# Reading a minibinder's interface with pantothenate synthetase

The binder covers a stretch of bacterial pantothenate synthetase where helices and loops present nonpolar patches bordered by charged side chains. It is a 65-residue minibinder with two helices at the interface.

Target sequence: MLIIETLPLLRQQIRRLRMEGKRVALVPTMGNLHDGHMKLVDEAKARADVVVVSIFVNPMQFDRPEDLARYPRTLQEDCEKLNKRKVDLVFAPSVKEIYPNGTETHTYVDVPGLSTMLEGASRPGHFRGVSTIVSKLFNLVQPDIACFGEKDFQQLALIRKMVADMGFDIEIVGVPIMRAKDGLALSSRNGYLTAEQRKIAPGLYKVLSSIADKLQAGRTGSR

Starting binder: SKKEKIKVVEYLFEEYSVELFKIVFDVFESKGKLGSPEDYKDFDEVYQEAREELLTEIKKMFGLI

Backbone model:
Amino acid sequence: MLIIETLPLLRQQIRRLRMEGKRVALVPTMGNLHDGHMKLVDEAKARADVVVVSIFVNPMQFDRPEDLARYPRTLQEDCEKLNKRKVDLVFAPSVKEIYPNGTETHTYVDVPGLSTMLEGASRPGHFRGVSTIVSKLFNLVQPDIACFGEKDFQQLALIRKMVADMGFDIEIVGVPIMRAKDGLALSSRNGYLTAEQRKIAPGLYKVLSSIADKLQAGRTGSR
Amino acid sequence: SKKEKIKVVEYLFEEYSVELFKIVFDVFESKGKLGSPEDYKDFDEVYQEAREELLTEIKKMFGLI
Repeated sequence: MLIIETLPLLRQQIRRLRMEGKRVALVPTMGNLHDGHMKLVDEAKARADVVVVSIFVNPMQFDRPEDLARYPRTLQEDCEKLNKRKVDLVFAPSVKEIYPNGTETHTYVDVPGLSTMLEGASRPGHFRGVSTIVSKLFNLVQPDIACFGEKDFQQLALIRKMVADMGFDIEIVGVPIMRAKDGLALSSRNGYLTAEQRKIAPGLYKVLSSIADKLQAGRTGSR
Repeated sequence: SKKEKIKVVEYLFEEYSVELFKIVFDVFESKGKLGSPEDYKDFDEVYQEAREELLTEIKKMFGLI
């Protein structure tokens, strides 16, 4: 596994892989890797000859400086996990490597509408920072496919719209949420549930299915 | 324990609102209704109404209403 920290070295490796006719998959991450990220890596490995995992804590997508400062940085541990999964390349640049002149005057990519709705309304500038770094990583890595988790579905939808609007020749693969046998989403916060509540919680999937059926039939609360 | 129920309801509502977003988005996309500014306005209205239904159902399940 090769760990790449600079743009010139990354470009050299990507040019070589493309000249060899290799299919390249990108899994963009901010590090602090867990089983959900490993599922993304496994999907990428199934679909490409070479997997590039990026590890970059993007300052442009943090709306609060204290959240950026507190974000875990576990590069050595992350690389150990990725090496066990036989990932080919890790791109782990510094902030200076990505933003040599800072973020204030850096060109940005914005996806109108989706960037300011829901989570984007409560985190101003967050999704613009996401679309900017992902667009930049797409230009640097030049992948044939990129894998994103469906757990962050607004982000996935935003990236798919950006790819369509900007004409990126990249297949965006959405990787489903891991679920227990009863359909409950696997989350570390499920520990808030009592044993009784844990038995009731899977019923929420039926509520979601009922809403989906109404919407598919053209029926909504407003219509 | 009413405080504990409220905490659980808030957690589940936050978690399953993400799933709900996907559901509403997929329906709109499949119907070709994500092109115009009006389409995104309609999406937001439908999603907010669906969130209200989800929250009501969660509250019922956990004995708050």

All structures and outcomes here come from computation, not measurement. Each variant makes replacements in the parent, the best binder so far, and is compared with it.

## 1. Positions 11, 21, 31 and 61

Would you keep or drop a variant with p.Tyr11Asp, p.Phe21Leu, p.Lys31Thr and p.Met61Tyr?

Prediction: Drop it; binding suffers. Asp11 loses the tyrosine's hydrogen bonds to target Ser187 and Asn190, Leu21 no longer reaches target Gln154, and Thr31 gives up hydrogen bonds to the target backbone. Tyr61 keeps the methionine's partners. The losses may share the blame.

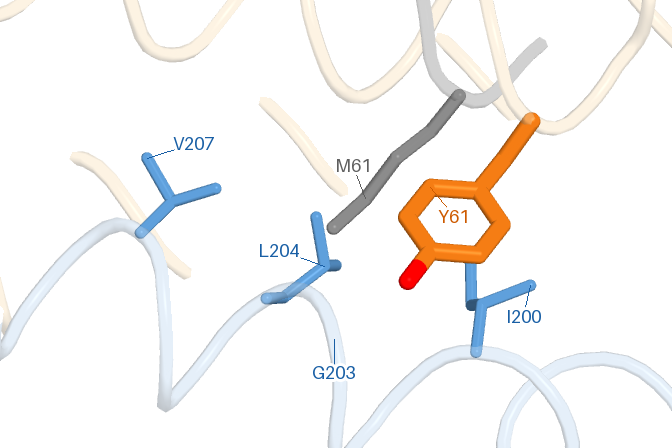
The p.Met61Tyr site with target Ile200, Gly203, Leu204 and Val207, showing the old side chain in gray, the new in orange and target residues in blue. In every panel, a dashed line is a polar contact in that particular model; the description keeps to bonds found in a majority of the models.

## 2. Position 44

You are deciding whether to order p.Asp44Glu. Does it bind better or worse than the parent?

Prediction: Better; binding improves. In the second helix, Asp44 only grazes target Leu118. Glutamate, one carbon longer, lies against target Met117 and Leu118 and hydrogen-bonds to the Leu118 backbone, so reach probably explains the gain. This variant becomes the parent.

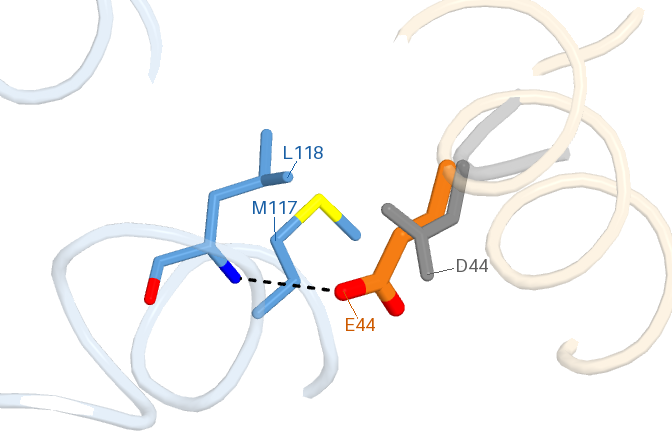
The p.Asp44Glu replacement beside target Met117 and Leu118.

## 3. Position 27

Will p.Val27Arg let the binder engage the target more strongly?

Prediction: No, less strongly. In the first helix, Val27 rests on target Leu215 and Gln216. Arginine gains a salt bridge to target Asp213 but leaves Leu215, and binder Leu20 and Val24 also lose nonpolar contacts. The charge pair apparently cannot repay the lost packing.

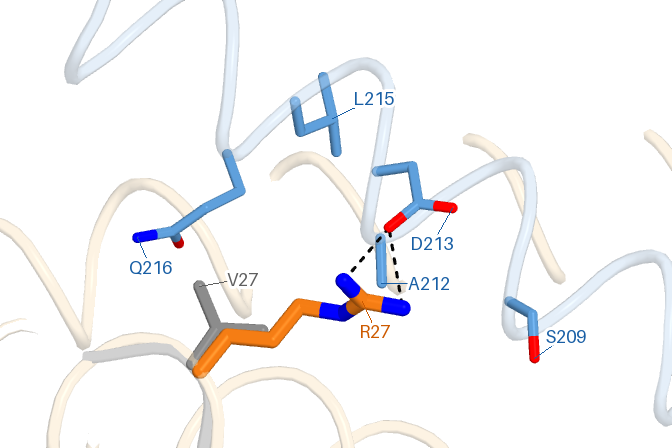
The p.Val27Arg replacement with target Ala212, Asp213, Leu215 and Gln216.

## 4. Positions 27, 43 and 46

Is combining p.Val27Phe, p.Phe43Leu and p.Val46Thr a good or bad idea for binding?

Prediction: Neither, really; binding holds steady. Phe27 still covers target Leu215 and Gln216, and Leu43 still meets target Met117. Thr46 trades contact with Leu215 for a hydrogen bond to target Arg219. The parent stays.

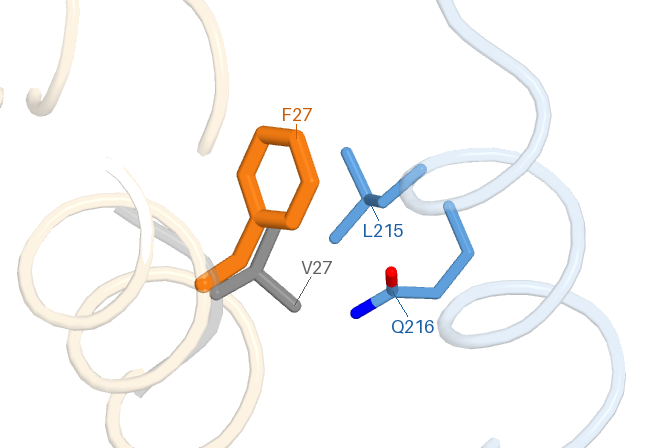
The p.Val27Phe replacement against target Leu215 and Gln216.

## 5. Positions 19, 49 and 57

Keep or drop p.Glu19Lys with p.Glu49Ile and p.Glu57Asn?

Prediction: Drop it; binding suffers badly. Salt bridges from Glu19 to target Arg179 and from Glu49 to target Arg223 disappear, while Asn57 stays on target Val207. Placing lysine near Arg179 may add repulsion, though its effect is not isolated.

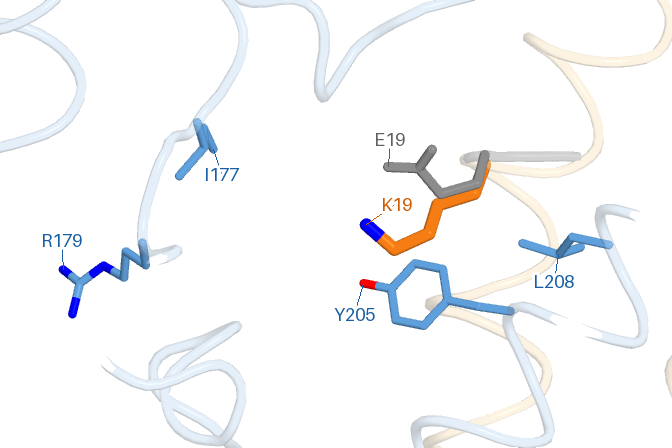
The p.Glu19Lys replacement near target Ile177, Arg179 and Leu208.

## 6. Positions 15, 20 and 23

Would a variant with p.Glu15Gln, p.Leu20Arg and p.Ile23Asp bind better or worse?

Prediction: Far worse, and the binder cannot be placed reliably, so its new contacts are unknown. In the parent, Glu15 pairs with target Arg189, while Leu20 and Ile23 cover target Leu208, Ile211 and Ala212. Burying charges on that greasy patch is a plausible cause.

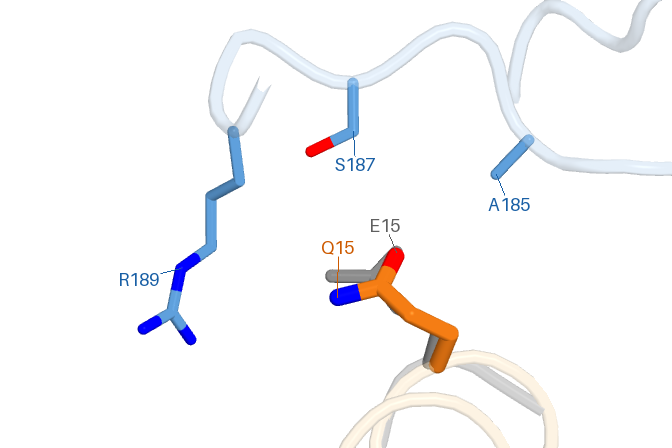
The p.Glu15Gln site with target Ala185, Ser187 and Arg189.

## 7. Positions 16, 45, 46 and 58

Will p.Tyr16Glu, p.Glu45Lys, p.Val46Thr and p.Ile58Ala strengthen engagement?

Prediction: Yes, binding strengthens. Glu16 retains the tyrosine's contacts with target Leu204 and Leu208 and adds a salt bridge to target Arg179. Lys45 gives up a bridge to target Arg223, Thr46 only brushes target Leu215, and Ala58 still touches Leu204. The new bridge may help, but all four arrive together and pass into the new parent.

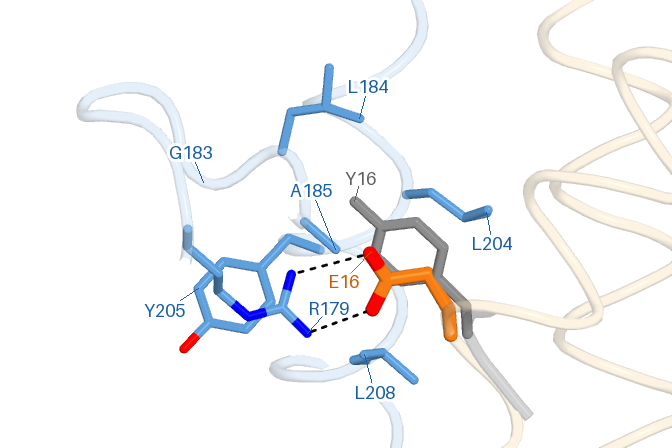
The p.Tyr16Glu replacement with target Arg179, Leu184, Leu204 and Leu208.

## 8. Positions 16, 25, 27 and 44

Good idea or bad: p.Glu16Tyr, p.Phe25Tyr, p.Val27Phe and p.Glu44Asp?

Prediction: Bad idea; binding drops. Tyr16 forfeits the bridge to target Arg179, and Asp44 the hydrogen bond to target Leu118. Positions 25 and 27 keep their partners, making the two reversions the likelier causes.

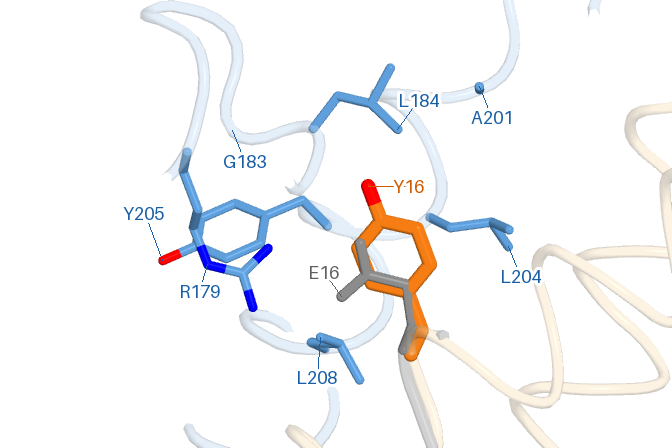
The p.Glu16Tyr replacement with target Arg179, Leu204, Tyr205 and Leu208.

## 9. Positions 12, 16, 40 and 62

Would you keep p.Leu12Phe, p.Glu16Trp, p.Tyr40Phe and p.Phe62Ile together?

Prediction: Drop them; binding falls sharply. Phe12 spreads onto target Leu184, Leu193 and Leu204, and Phe40 adds target Lys161. However, Trp16 cannot pair with target Arg179, and Ile62 leaves target Gln197 and scarcely reaches Ile200. The added packing seems not to compensate.

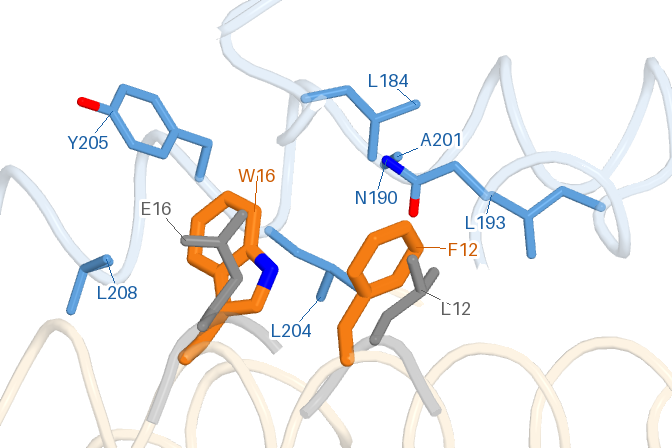
The p.Glu16Trp and p.Leu12Phe replacements among target Leu184, Leu193, Leu204 and Leu208.

## 10. Positions 16, 44 and 62

Before ordering p.Glu16Val with p.Glu44Gln and p.Phe62Met, would you expect better or worse binding?

Prediction: Much worse. Val16 keeps nonpolar contacts but loses target Arg179. Gln44 touches target Leu118 without the backbone hydrogen bond, and Met62 retains target Ile200 but not Gln197. Any of these losses could contribute.

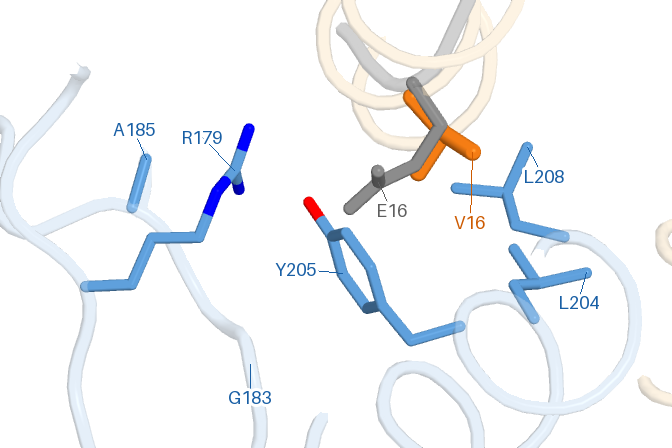
The p.Glu16Val replacement with target Arg179, Leu204, Tyr205 and Leu208.

## 11. Position 25

Will p.Phe25Tyr make the binder hold on more strongly?

Prediction: No, about as strongly. Either ring sits against target Leu114, Phe153 and Ala157, and the added hydroxyl makes no new contact. The parent keeps phenylalanine.

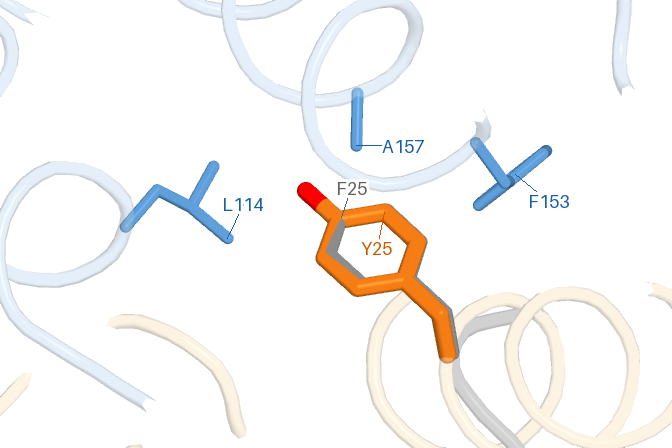
The p.Phe25Tyr replacement against target Leu114, Phe153 and Ala157.

## 12. Position 16

Is p.Glu16Pro a good or bad idea?

Prediction: Bad idea; affinity falls. Proline touches target Leu204 and Tyr205 but loses Leu208 and the Arg179 bridge. This fits a preference for glutamate, although proline also lacks the backbone NH that a helix uses and may distort it.

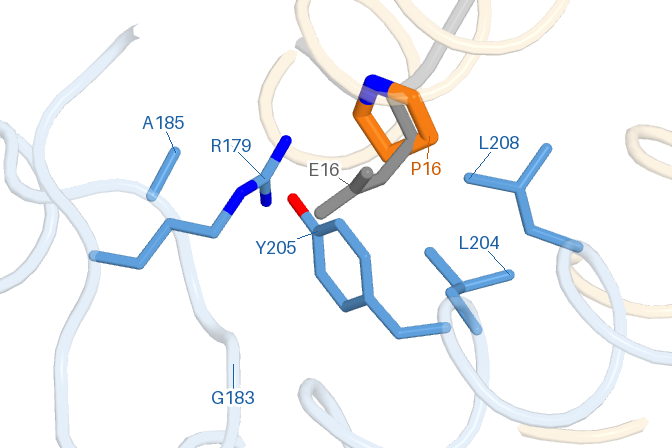
The p.Glu16Pro replacement with target Arg179, Leu204, Tyr205 and Leu208.

## 13. Positions 15, 43, 44 and 53

Keep or drop p.Glu15Lys, p.Phe43Tyr, p.Glu44Lys and p.Glu53Ala?

Prediction: Drop them; binding suffers. Lys44 loses the hydrogen bond to target Leu118, and Ala53 the salt bridge to target Lys214; both plausibly matter. Tyr43 stays on target Met117, and position 15 makes only glancing contact before and after.

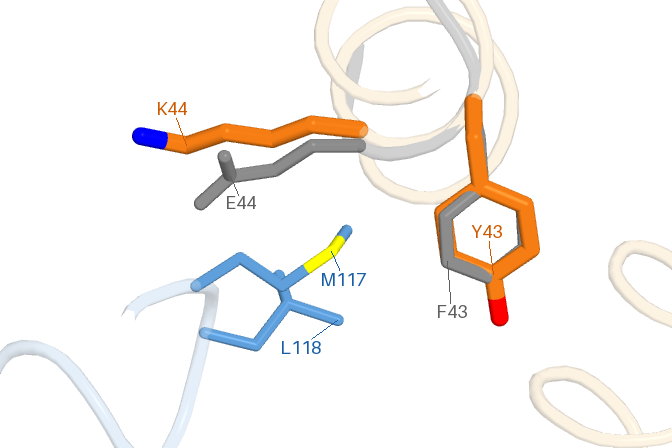
The p.Phe43Tyr and p.Glu44Lys replacements beside target Met117 and Leu118.

## 14. Positions 18, 19 and 52

Does a variant with p.Val18Gly, p.Glu19Thr and p.Glu52Lys bind better or worse?

Prediction: Better; binding improves. Thr19 meets target Arg179 through a hydrogen bond instead of a salt bridge, keeps target Leu208, and removes a negative charge near target Glu150. That relief may explain the gain, but it is not isolated. Gly18 sheds packing against target Lys151 and Ile177, and position 52 has no lasting contact either way. All three enter the new parent.

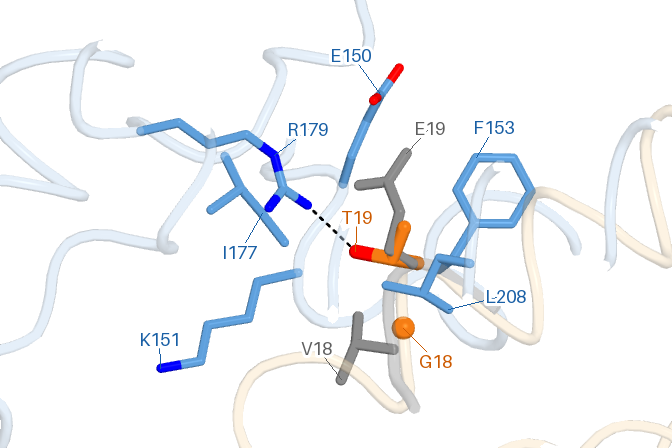
The p.Glu19Thr and p.Val18Gly replacements near target Glu150, Lys151, Arg179 and Leu208.

## 15. Positions 15, 27 and 51

Will p.Glu15Met, p.Val27Phe and p.Arg51Gln tighten the interaction?

Prediction: No, it is about as strong. Met15 keeps target Ser187 but loses this parent's salt bridges to target Lys151 and Arg189, which may therefore add little. Phe27 preserves the valine's partners, and neither residue at 51 engages the target consistently. The parent stays.

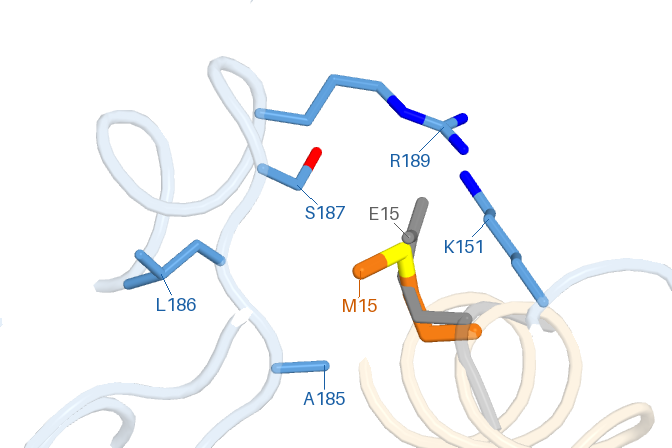
The p.Glu15Met replacement with target Lys151, Ser187 and Arg189.

## 16. Positions 15, 26 and 27

Good idea or bad: p.Glu15Met, p.Asp26Asn and p.Val27Phe?

Prediction: Neither; binding doesn't shift. Met15 again gives up its salt bridges, Phe27 stays on target Leu215 and Gln216, and Asn26 skims target Phe153 as aspartate does. The parent is retained.

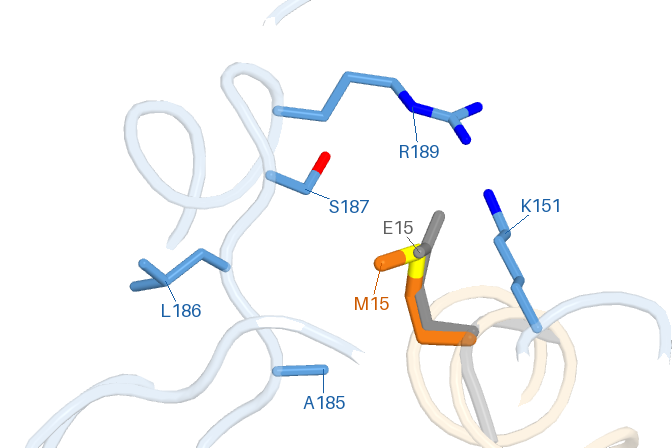
The p.Glu15Met site again, beside target Lys151, Ser187 and Arg189.

## The resulting design

Variant 14 is the best overall, with a confidently modelled interface and far better predicted binding than the start. It carries p.Tyr16Glu, p.Val18Gly, p.Glu19Thr, p.Asp44Glu, p.Glu45Lys, p.Val46Thr, p.Glu52Lys and p.Ile58Ala.

Final binder: SKKEKIKVVEYLFEEESGTLFKIVFDVFESKGKLGSPEDYKDFEKTYQEARKELLTEAKKMFGLI

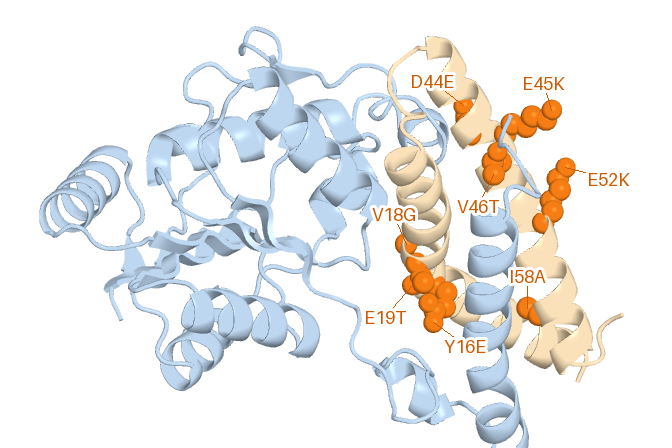
The whole final complex, with the target in pale blue, the binder in pale orange and side chains that differ from the start as orange spheres.

## What this target wants

The predictions favor nonpolar side chains along the target helix bearing Leu204, Leu208, Ile211 and Leu215, supplied by binder Leu20, Ile23, Val27, Leu54 and Met61. Binder rings at 21 and 25 cover target Phe153, and Phe62 covers target Ile200.

Among polar contacts, the clearest preference is binder Glu44, long enough to reach the backbone of target Leu118. With less certainty, the predictions favor binder Glu16 and neutral Thr19 facing target Arg179, Tyr11 bonding to target Asn190, and Glu53 pairing with target Lys214. Methionine at binder position 15, tyrosine at 25 and phenylalanine at 27 appear tolerated.

The predictions argue against arginine at binder position 27, proline at 16 and a shorter acid at 44. Evidence from combined replacements also discourages charges at 20 and 23, lysine at 19 and removing the ring at 62.